# Nanobody substitutions against an Arenicella YpeB-like protein

The starting design was a 115-residue nanobody, numbered here sequentially along its chain, set against a peptidase YpeB-like protein from Arenicella. All structures and binding outcomes are computed predictions, with no measured affinities behind them.

Target, possibly one domain of the protein: MKHLNTLAAASSLLVATLAPIHSAQAAEVSSAGQAISICKEKAQIAHPDYKMSKSTKIREKRGVYNITLKVITEAENIKAYCKVTKDGEVSYAKA

Starting nanobody: QVQLQESGGGLVQAGGSLRLSCAASGSIGENALTTWYRQAPGKQREWVATMFDDGEKYYASSVEGRFTLSRDNAKNTVYLQMNSLKPEDTAVYYCNLFDDDGNYWGQGTQVTVSS

Predicted structure:
Amino acid sequence: MKHLNTLAAASSLLVATLAPIHSAQAAEVSSAGQAISICKEKAQIAHPDYKMSKSTKIREKRGVYNITLKVITEAENIKAYCKVTKDGEVSYAKA
Amino acid sequence: QVQLQESGGGLVQAGGSLRLSCAASGSIGENALTTWYRQAPGKQREWVATMFDDGEKYYASSVEGRFTLSRDNAKNTVYLQMNSLKPEDTAVYYCNLFDDDGNYWGQGTQVTVSS
């Protein structure tokens, strides 16, 4: 009498894919214009007295954009270097 | 090396106009930009306006609509036309030229706007 149904639900509980942040990675960078915009954003963060910037050189090799910026701040003008990978990773340094 | 000579400052009544000049001599490098800064007594230096080598021009909000940059490439000179001057525009105005080789400053020119 009575059958036990296994609810296995299990869910397998599963092992759920634990990639909740799979989509959290930086946006893919597919153009020089996108890379320049990312660099300008970094410059804004790096310099609290930032006013504007303009790229003066860009070179792309092996999936990395190498960008030179001239940055205008409230007190001075600064040369900066920025590297942007196609995965959206950025390094930024004042020259 | 670049040397800069500012000129055109002076005393003017509020509402008046002045034209500042920044003349560059020497070997100007690539990607040069020219910036005007100003500093009033007891205050920190303040950005006024910048012209990039492609002719793009940018202004601080406090001067936009009143100040205008222009350039004479034959003379390697950038001008700042200052109209509708106010007492708060009183300052020493400095020209800065920034190219790929260096960052150069003029000695400054005094602008005094009386009420």

The nanobody lay across a lysine-rich stretch of strands and the target's E74–E76 loop. Framework residues Y37, R45 and W47 hydrogen-bonded to that loop's backbone. CDR2 covered target M52, K54 and I72, while CDR1 and CDR3 converged on target K70 and N77. Each step was made from, and compared with, the best design so far, called the parent.

## CDR1 and CDR3 around target K70 and N77

Step 1, N31Y in CDR1, was predicted to bind more weakly. N31 had rested against target T56 and made a backbone hydrogen bond to target K70. The variant could not be placed reliably, but tyrosine may be too long for this spot.

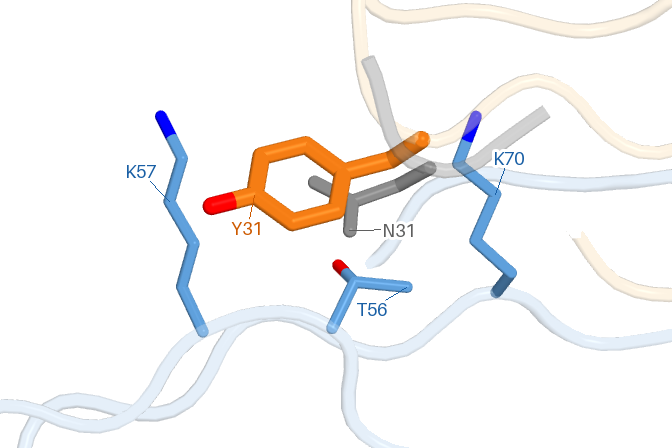
N31Y near target T56, K57 and K70, with the old side chain gray, the new one orange and target residues blue. Throughout, dashed lines are the polar contacts of just the one model drawn; the text follows the consensus of the predictions, so the two can differ.

In step 2, N96V/F98H/D99F, predicted affinity fell. N96 had hydrogen-bonded to target N77, F98 had lain across target K70 and N77–K79, and D99 had only grazed K70. Valine has no side-chain hydrogen bonding and histidine offers less nonpolar surface, so either could have mattered. No dependable pose emerged.

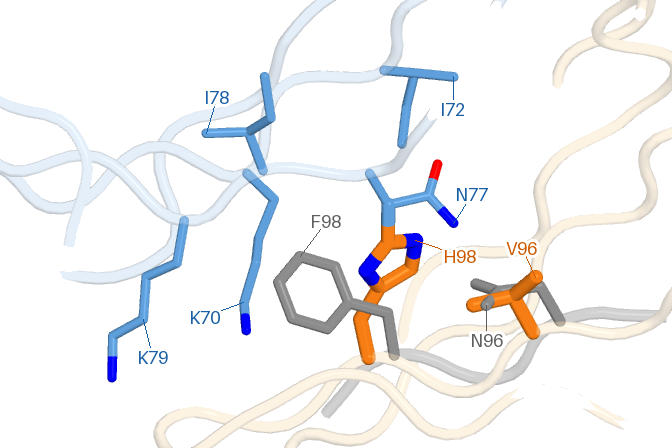
F98H and N96V beside target K70, I72 and N77–K79.

Step 3 made T35A, and predicted affinity dropped. Alanine lacks the hydroxyl with which T35 had bonded to target N77. Losing that polar partner, or the space it filled, probably explains the result, though the new binding mode was uncertain.

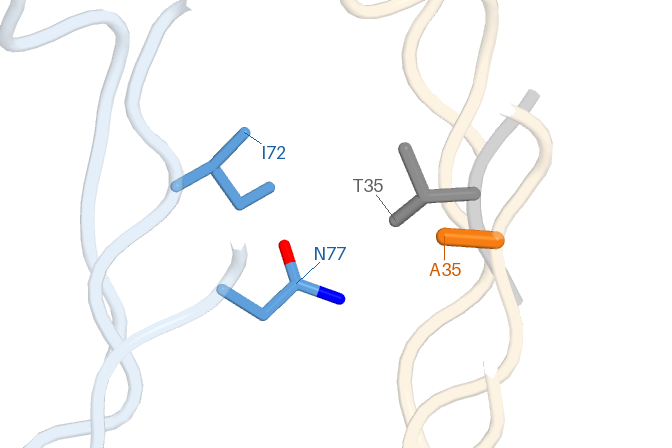
T35A next to target I72 and N77.

L33K, in step 4, gave weaker predicted binding. Leucine had leaned on target K70, whose long hydrocarbon stem can serve as a nonpolar surface. A second lysine would put positive charges side by side, a plausible reason why no clear pose was found.

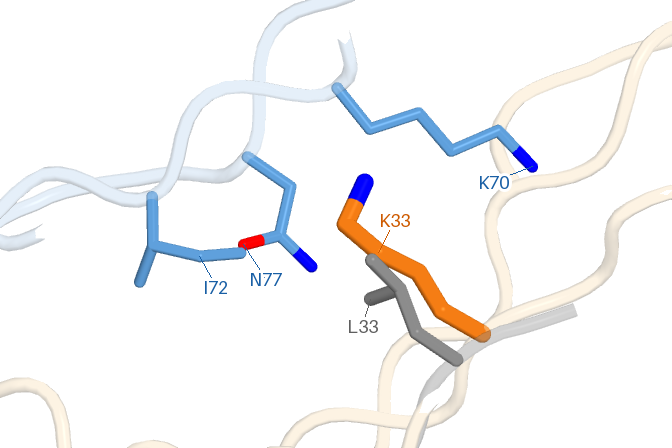
L33K with target K70, I72 and N77.

Step 5 combined N31H/F98I/D100F and lowered predicted affinity. All three original residues had touched target K70, with D100 forming a salt bridge that phenylalanine cannot make. The variant's placement was unresolved, and no single substitution could be blamed.

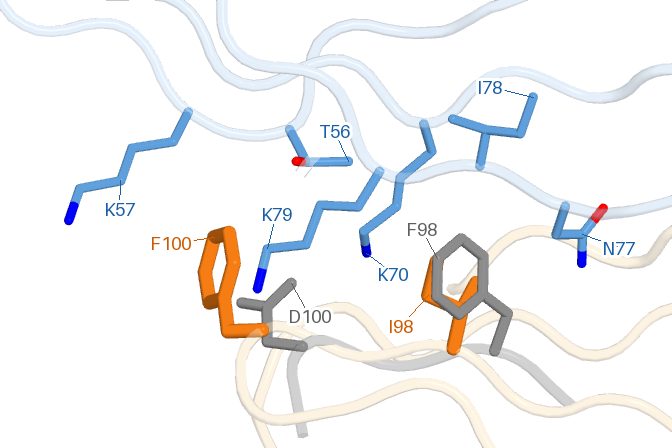
F98I and D100F among target T56, K57, K70 and N77–K79.

## CDR2 and the neighbouring strand contacts

With D54F/Y58W/N103W in step 6, the nanobody was predicted to bind more weakly. D54 had paired with target K54, Y58 had covered target M52, and N103 in CDR3 had bonded to the backbone of target N77. Three large rings may have crowded the interface, but the model was too uncertain to tell.

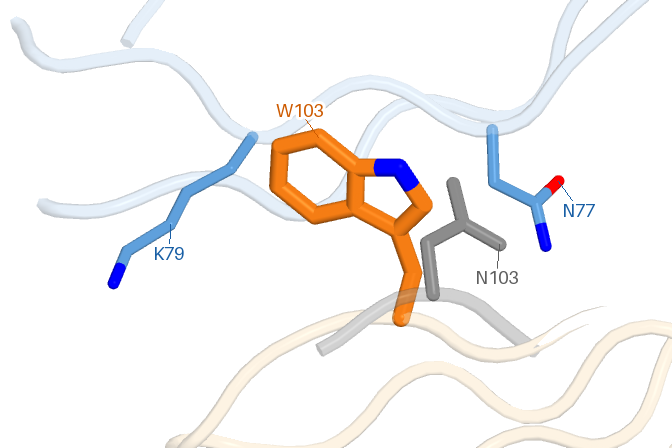
N103W near target N77 and K79.

Predicted affinity also fell for step 7, T50I/Y58I/F98Q. The parent's T50 had sat against target I72. Both Y58 and F98 lost their rings, and glutamine put a polar amide where nonpolar packing had spanned target K70 and N77–K79. That may have been costly, although no trustworthy pose confirmed it.

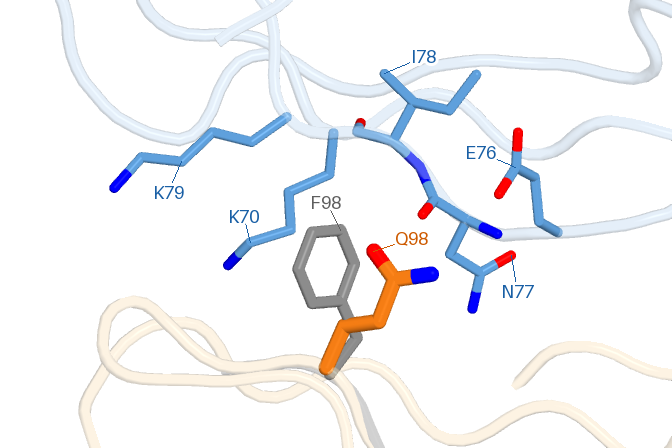
F98Q, with the variant laid onto the earlier design's pose, beside target K70 and E76–K79.

Step 8, D54E, left predicted affinity about level. The longer glutamate kept the salt bridge to target K54, suggesting that this flexible lysine accepts either reach. Framework W105 also gained contact with target E76, but the parent was retained.

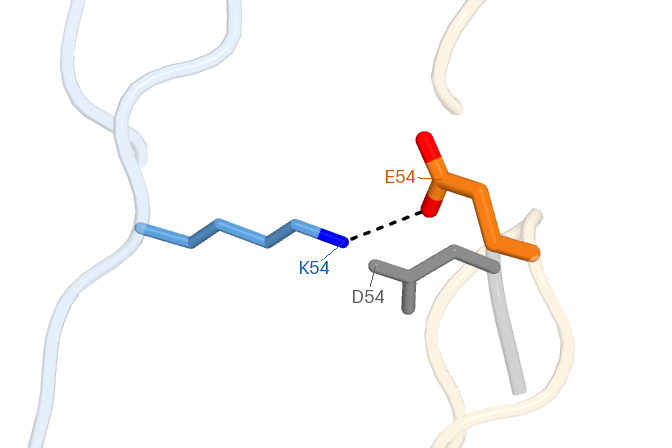
D54E and target K54.

For N31D/L33D/T50R, step 9, predicted binding weakened and the complex was poorly defined. The old residues had packed against target T56, K70 and I72, respectively. Charged groups are costly to strip of water, which may outweigh any attraction between the aspartates and K70. Arginine also seems ill suited to nonpolar I72.

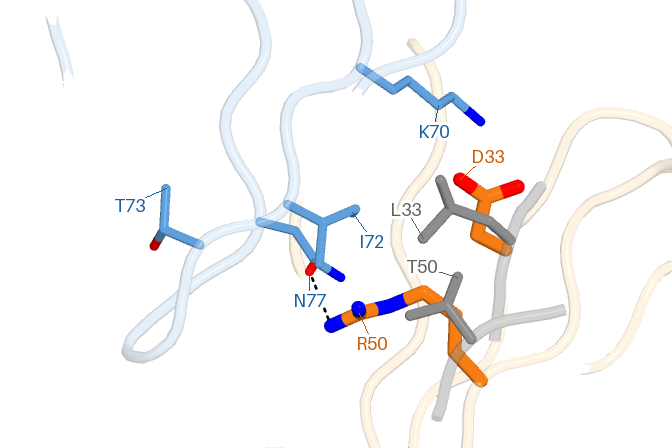
L33D and T50R near target K70, I72, T73 and N77.

Step 10 introduced D53S/E56D/Y58E, and predicted affinity declined. D53 had held no persistent target contact, whereas E56 had formed a salt bridge with target K54. Aspartate might fall short of that lysine, and glutamate might suit target M52 poorly. Without a credible pose, both remained conjecture.

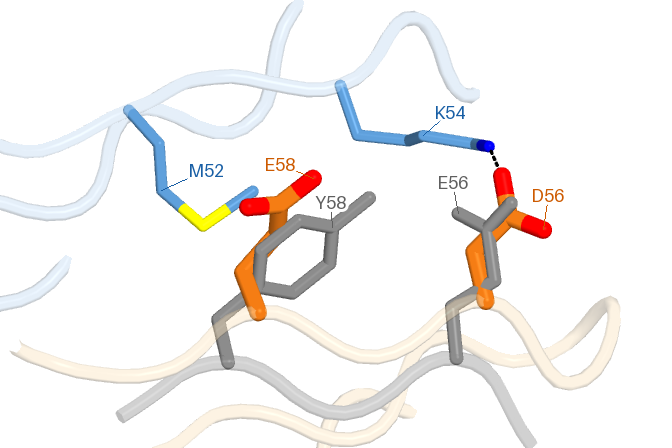
E56D and Y58E facing target M52 and K54.

## The CDRs across target M52, K70 and I72

Step 11, N31H alone, was predicted to bind more tightly and became the parent. Histidine kept the backbone hydrogen bond to target K70 but no longer packed against target T56, so the contacts did not explain the gain. Its compact polar ring may fit where tyrosine did not. The loss in step 5 therefore probably involved the accompanying substitutions.

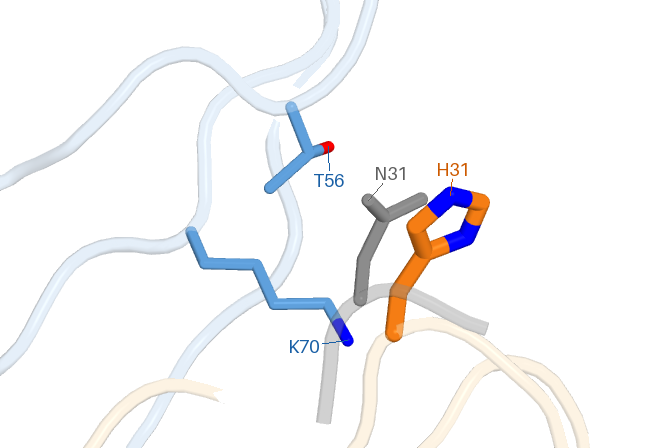
N31H with target T56 and K70.

In step 12, L33Y/F52G/Y58D, predicted affinity fell sharply, leaving no settled pose. F52 had spanned target M52, K54 and I72 in the starting design, and glycine removed its side chain entirely. With Y58 also giving way to an acid, much of the cover over M52 was presumably lost, while tyrosine added bulk beside target K70.

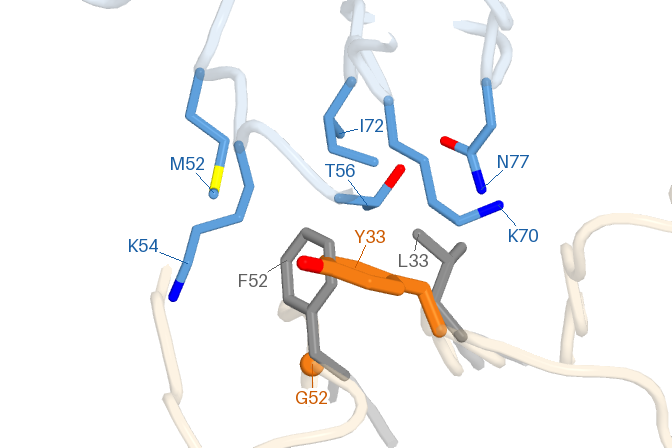
L33Y and F52G amid target M52, K54, T56, K70, I72 and N77.

Y58N in step 13 barely moved predicted affinity and was not kept. Asparagine still lay against target M52, so an aromatic ring appeared unnecessary at this position.

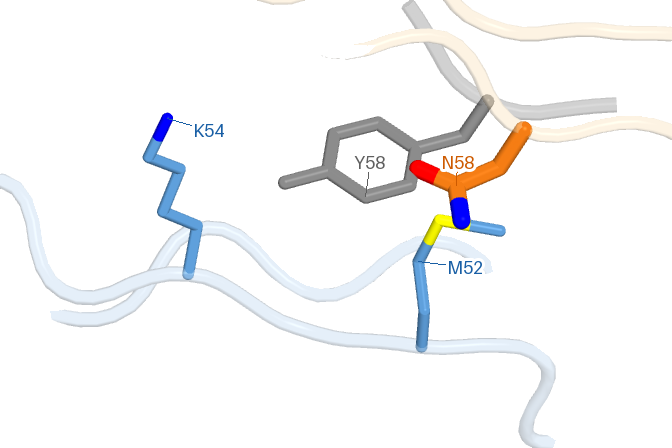
Y58N beside target M52 and K54.

Step 14, E30G/D99R/D100T, was predicted to bind more weakly. E30 and D99 had only brushed target K70, but D100 had formed a salt bridge to it. Removing three acids and adding an arginine probably worsened the charge match with this basic patch, though the variant's position was unclear.

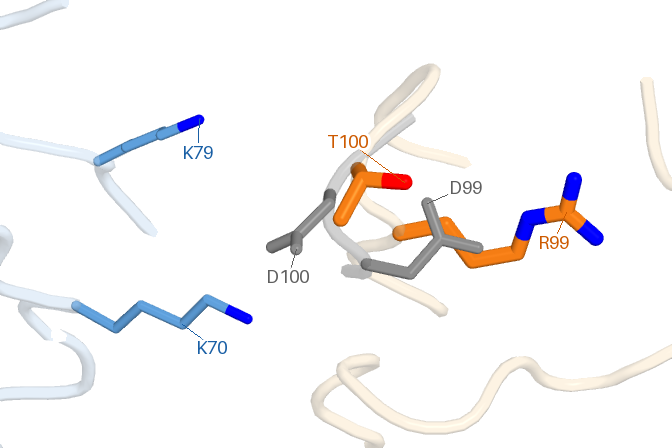
D100T and D99R near target K70 and K79.

T50V/F98Y/N103D followed in step 15, and predicted affinity went down. These modest substitutions removed a hydroxyl beside target I72, added one to the ring over target K70 and N77–K79, and put an acid where N103 had bonded to the N77 backbone. Aspartate cannot donate a hydrogen bond as asparagine can, but no firm pose was available to identify the cause.

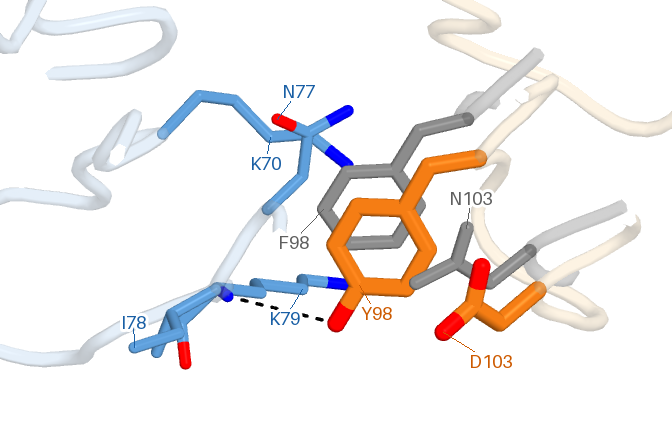
F98Y and N103D with target K70 and N77–K79.

With T35N/D54Y/F98W in step 16, predicted affinity rose, and all three were carried forward. W98 preserved the contacts of F98, including a backbone hydrogen bond to target K70, and also reached target V71. N35 lost the hydrogen bond to target N77, and Y54 only skimmed target K54, which now paired with the nanobody's D53.

Elsewhere, T50 gained contact with target M52, while H31 lost its bond to K70, Y37 its packing on target E74, and F52 its contact with target I72. Broader packing and a replacement salt bridge may have offset these losses, but no substitution could be credited individually.

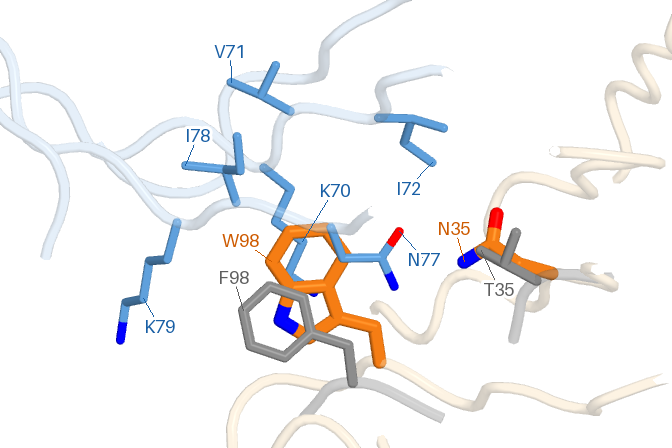
F98W and T35N against target K70–I72 and N77–K79.

Step 17 made F52W, which was predicted to bind more tightly and became the new parent. Phenylalanine had by then packed only on target M52, whereas tryptophan extended over target M52, S53, K54, K70 and I72. The larger ring probably helped by covering nonpolar side chains and lysine stems across both strands.

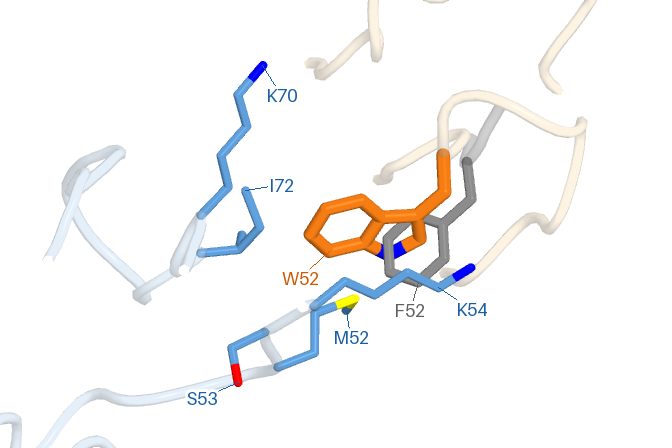
F52W over target M52–K54, K70 and I72.

In step 18, N35T/Y58N/W98L, predicted affinity rose again and the variant replaced the parent. T35 regained its hydrogen bond to target N77 and packed against it. N58 stayed on target M52, and L98 still covered target K70 and N77–K79, so that contact needed no ring.

H31 recovered its contacts with target T56 and K70, and Y37 gained a bond to the N77 backbone, although N103 lost a bond to N77 and W47 its packing on target E74. Since Y58N alone had been neutral in an earlier parent, positions 35 and 98 were the likelier contributors, but neither was isolated.

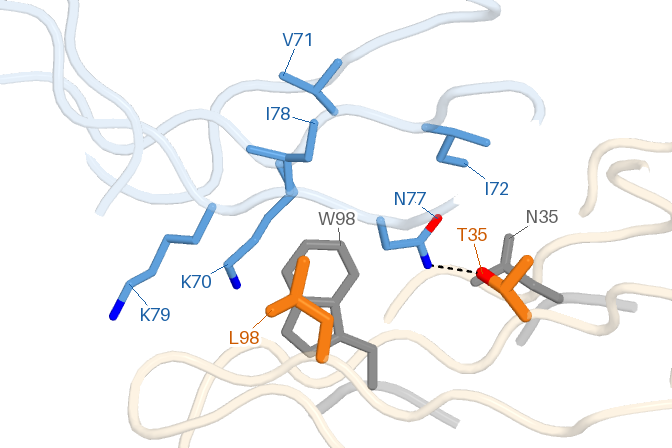
W98L and N35T around target K70–I72 and N77–K79.

Step 19, T35Y/E56D/N96D, was predicted to bind much more weakly and yielded no convincing pose. T35 and N96 had both hydrogen-bonded to and packed against target N77, so a bulky ring and a charge may have disrupted that close fit. E56D also shortened the acid paired with target K54.

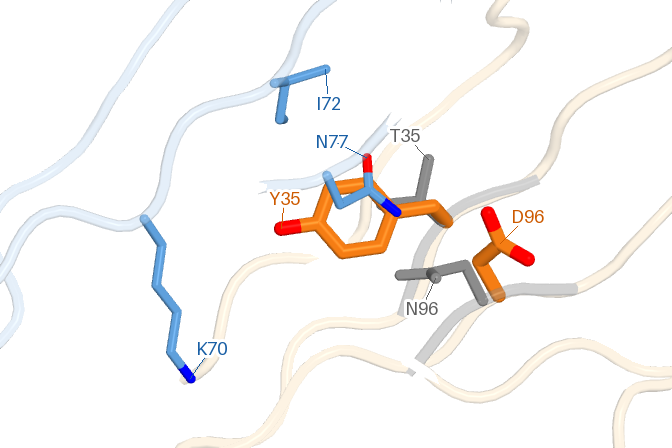
T35Y and N96D near target K70, I72 and N77.

## The whole interface

The best design came from step 18 and differed from the start by N31H/F52W/D54Y/Y58N/F98L. It was predicted to bind far more tightly than the starting nanobody, with a confidently modelled interface.

Final nanobody: QVQLQESGGGLVQAGGSLRLSCAASGSIGEHALTTWYRQAPGKQREWVATMWDYGEKNYASSVEGRFTLSRDNAKNTVYLQMNSLKPEDTAVYYCNLLDDDGNYWGQGTQVTVSS

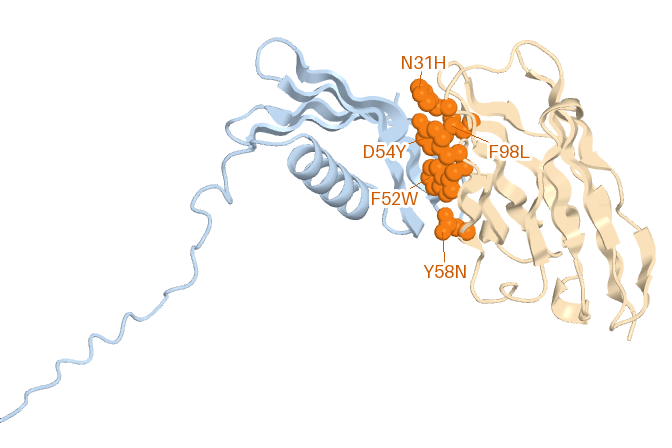
The final complex, with the target pale blue, the nanobody pale orange and side chains that differ from the start as orange spheres.

The predictions favored a broad ring, W52, across target M52, K54, K70 and I72, flanked by nonpolar L33 on K70 and L98 on K70 and N77–K79. Histidine was preferred at nanobody position 31, while position 58 accepted tyrosine or asparagine.

Target N77 appeared to want compact, neutral hydrogen-bonding partners, supplied by T35, N96 and N103. Acids E56 and D100 matched target K54 and K70, whereas an acid at nanobody position 54 was dispensable. Framework Y37, R45 and W47 held the target's E74–E76 loop throughout, but were never varied.

Single substitutions argued against Y31, K33 and A35. With less certainty, because they came in combinations, the predictions also disfavored removing the side chain at position 52, losing D100, and putting a charge at position 96 or a bulky ring at position 35 beside target N77.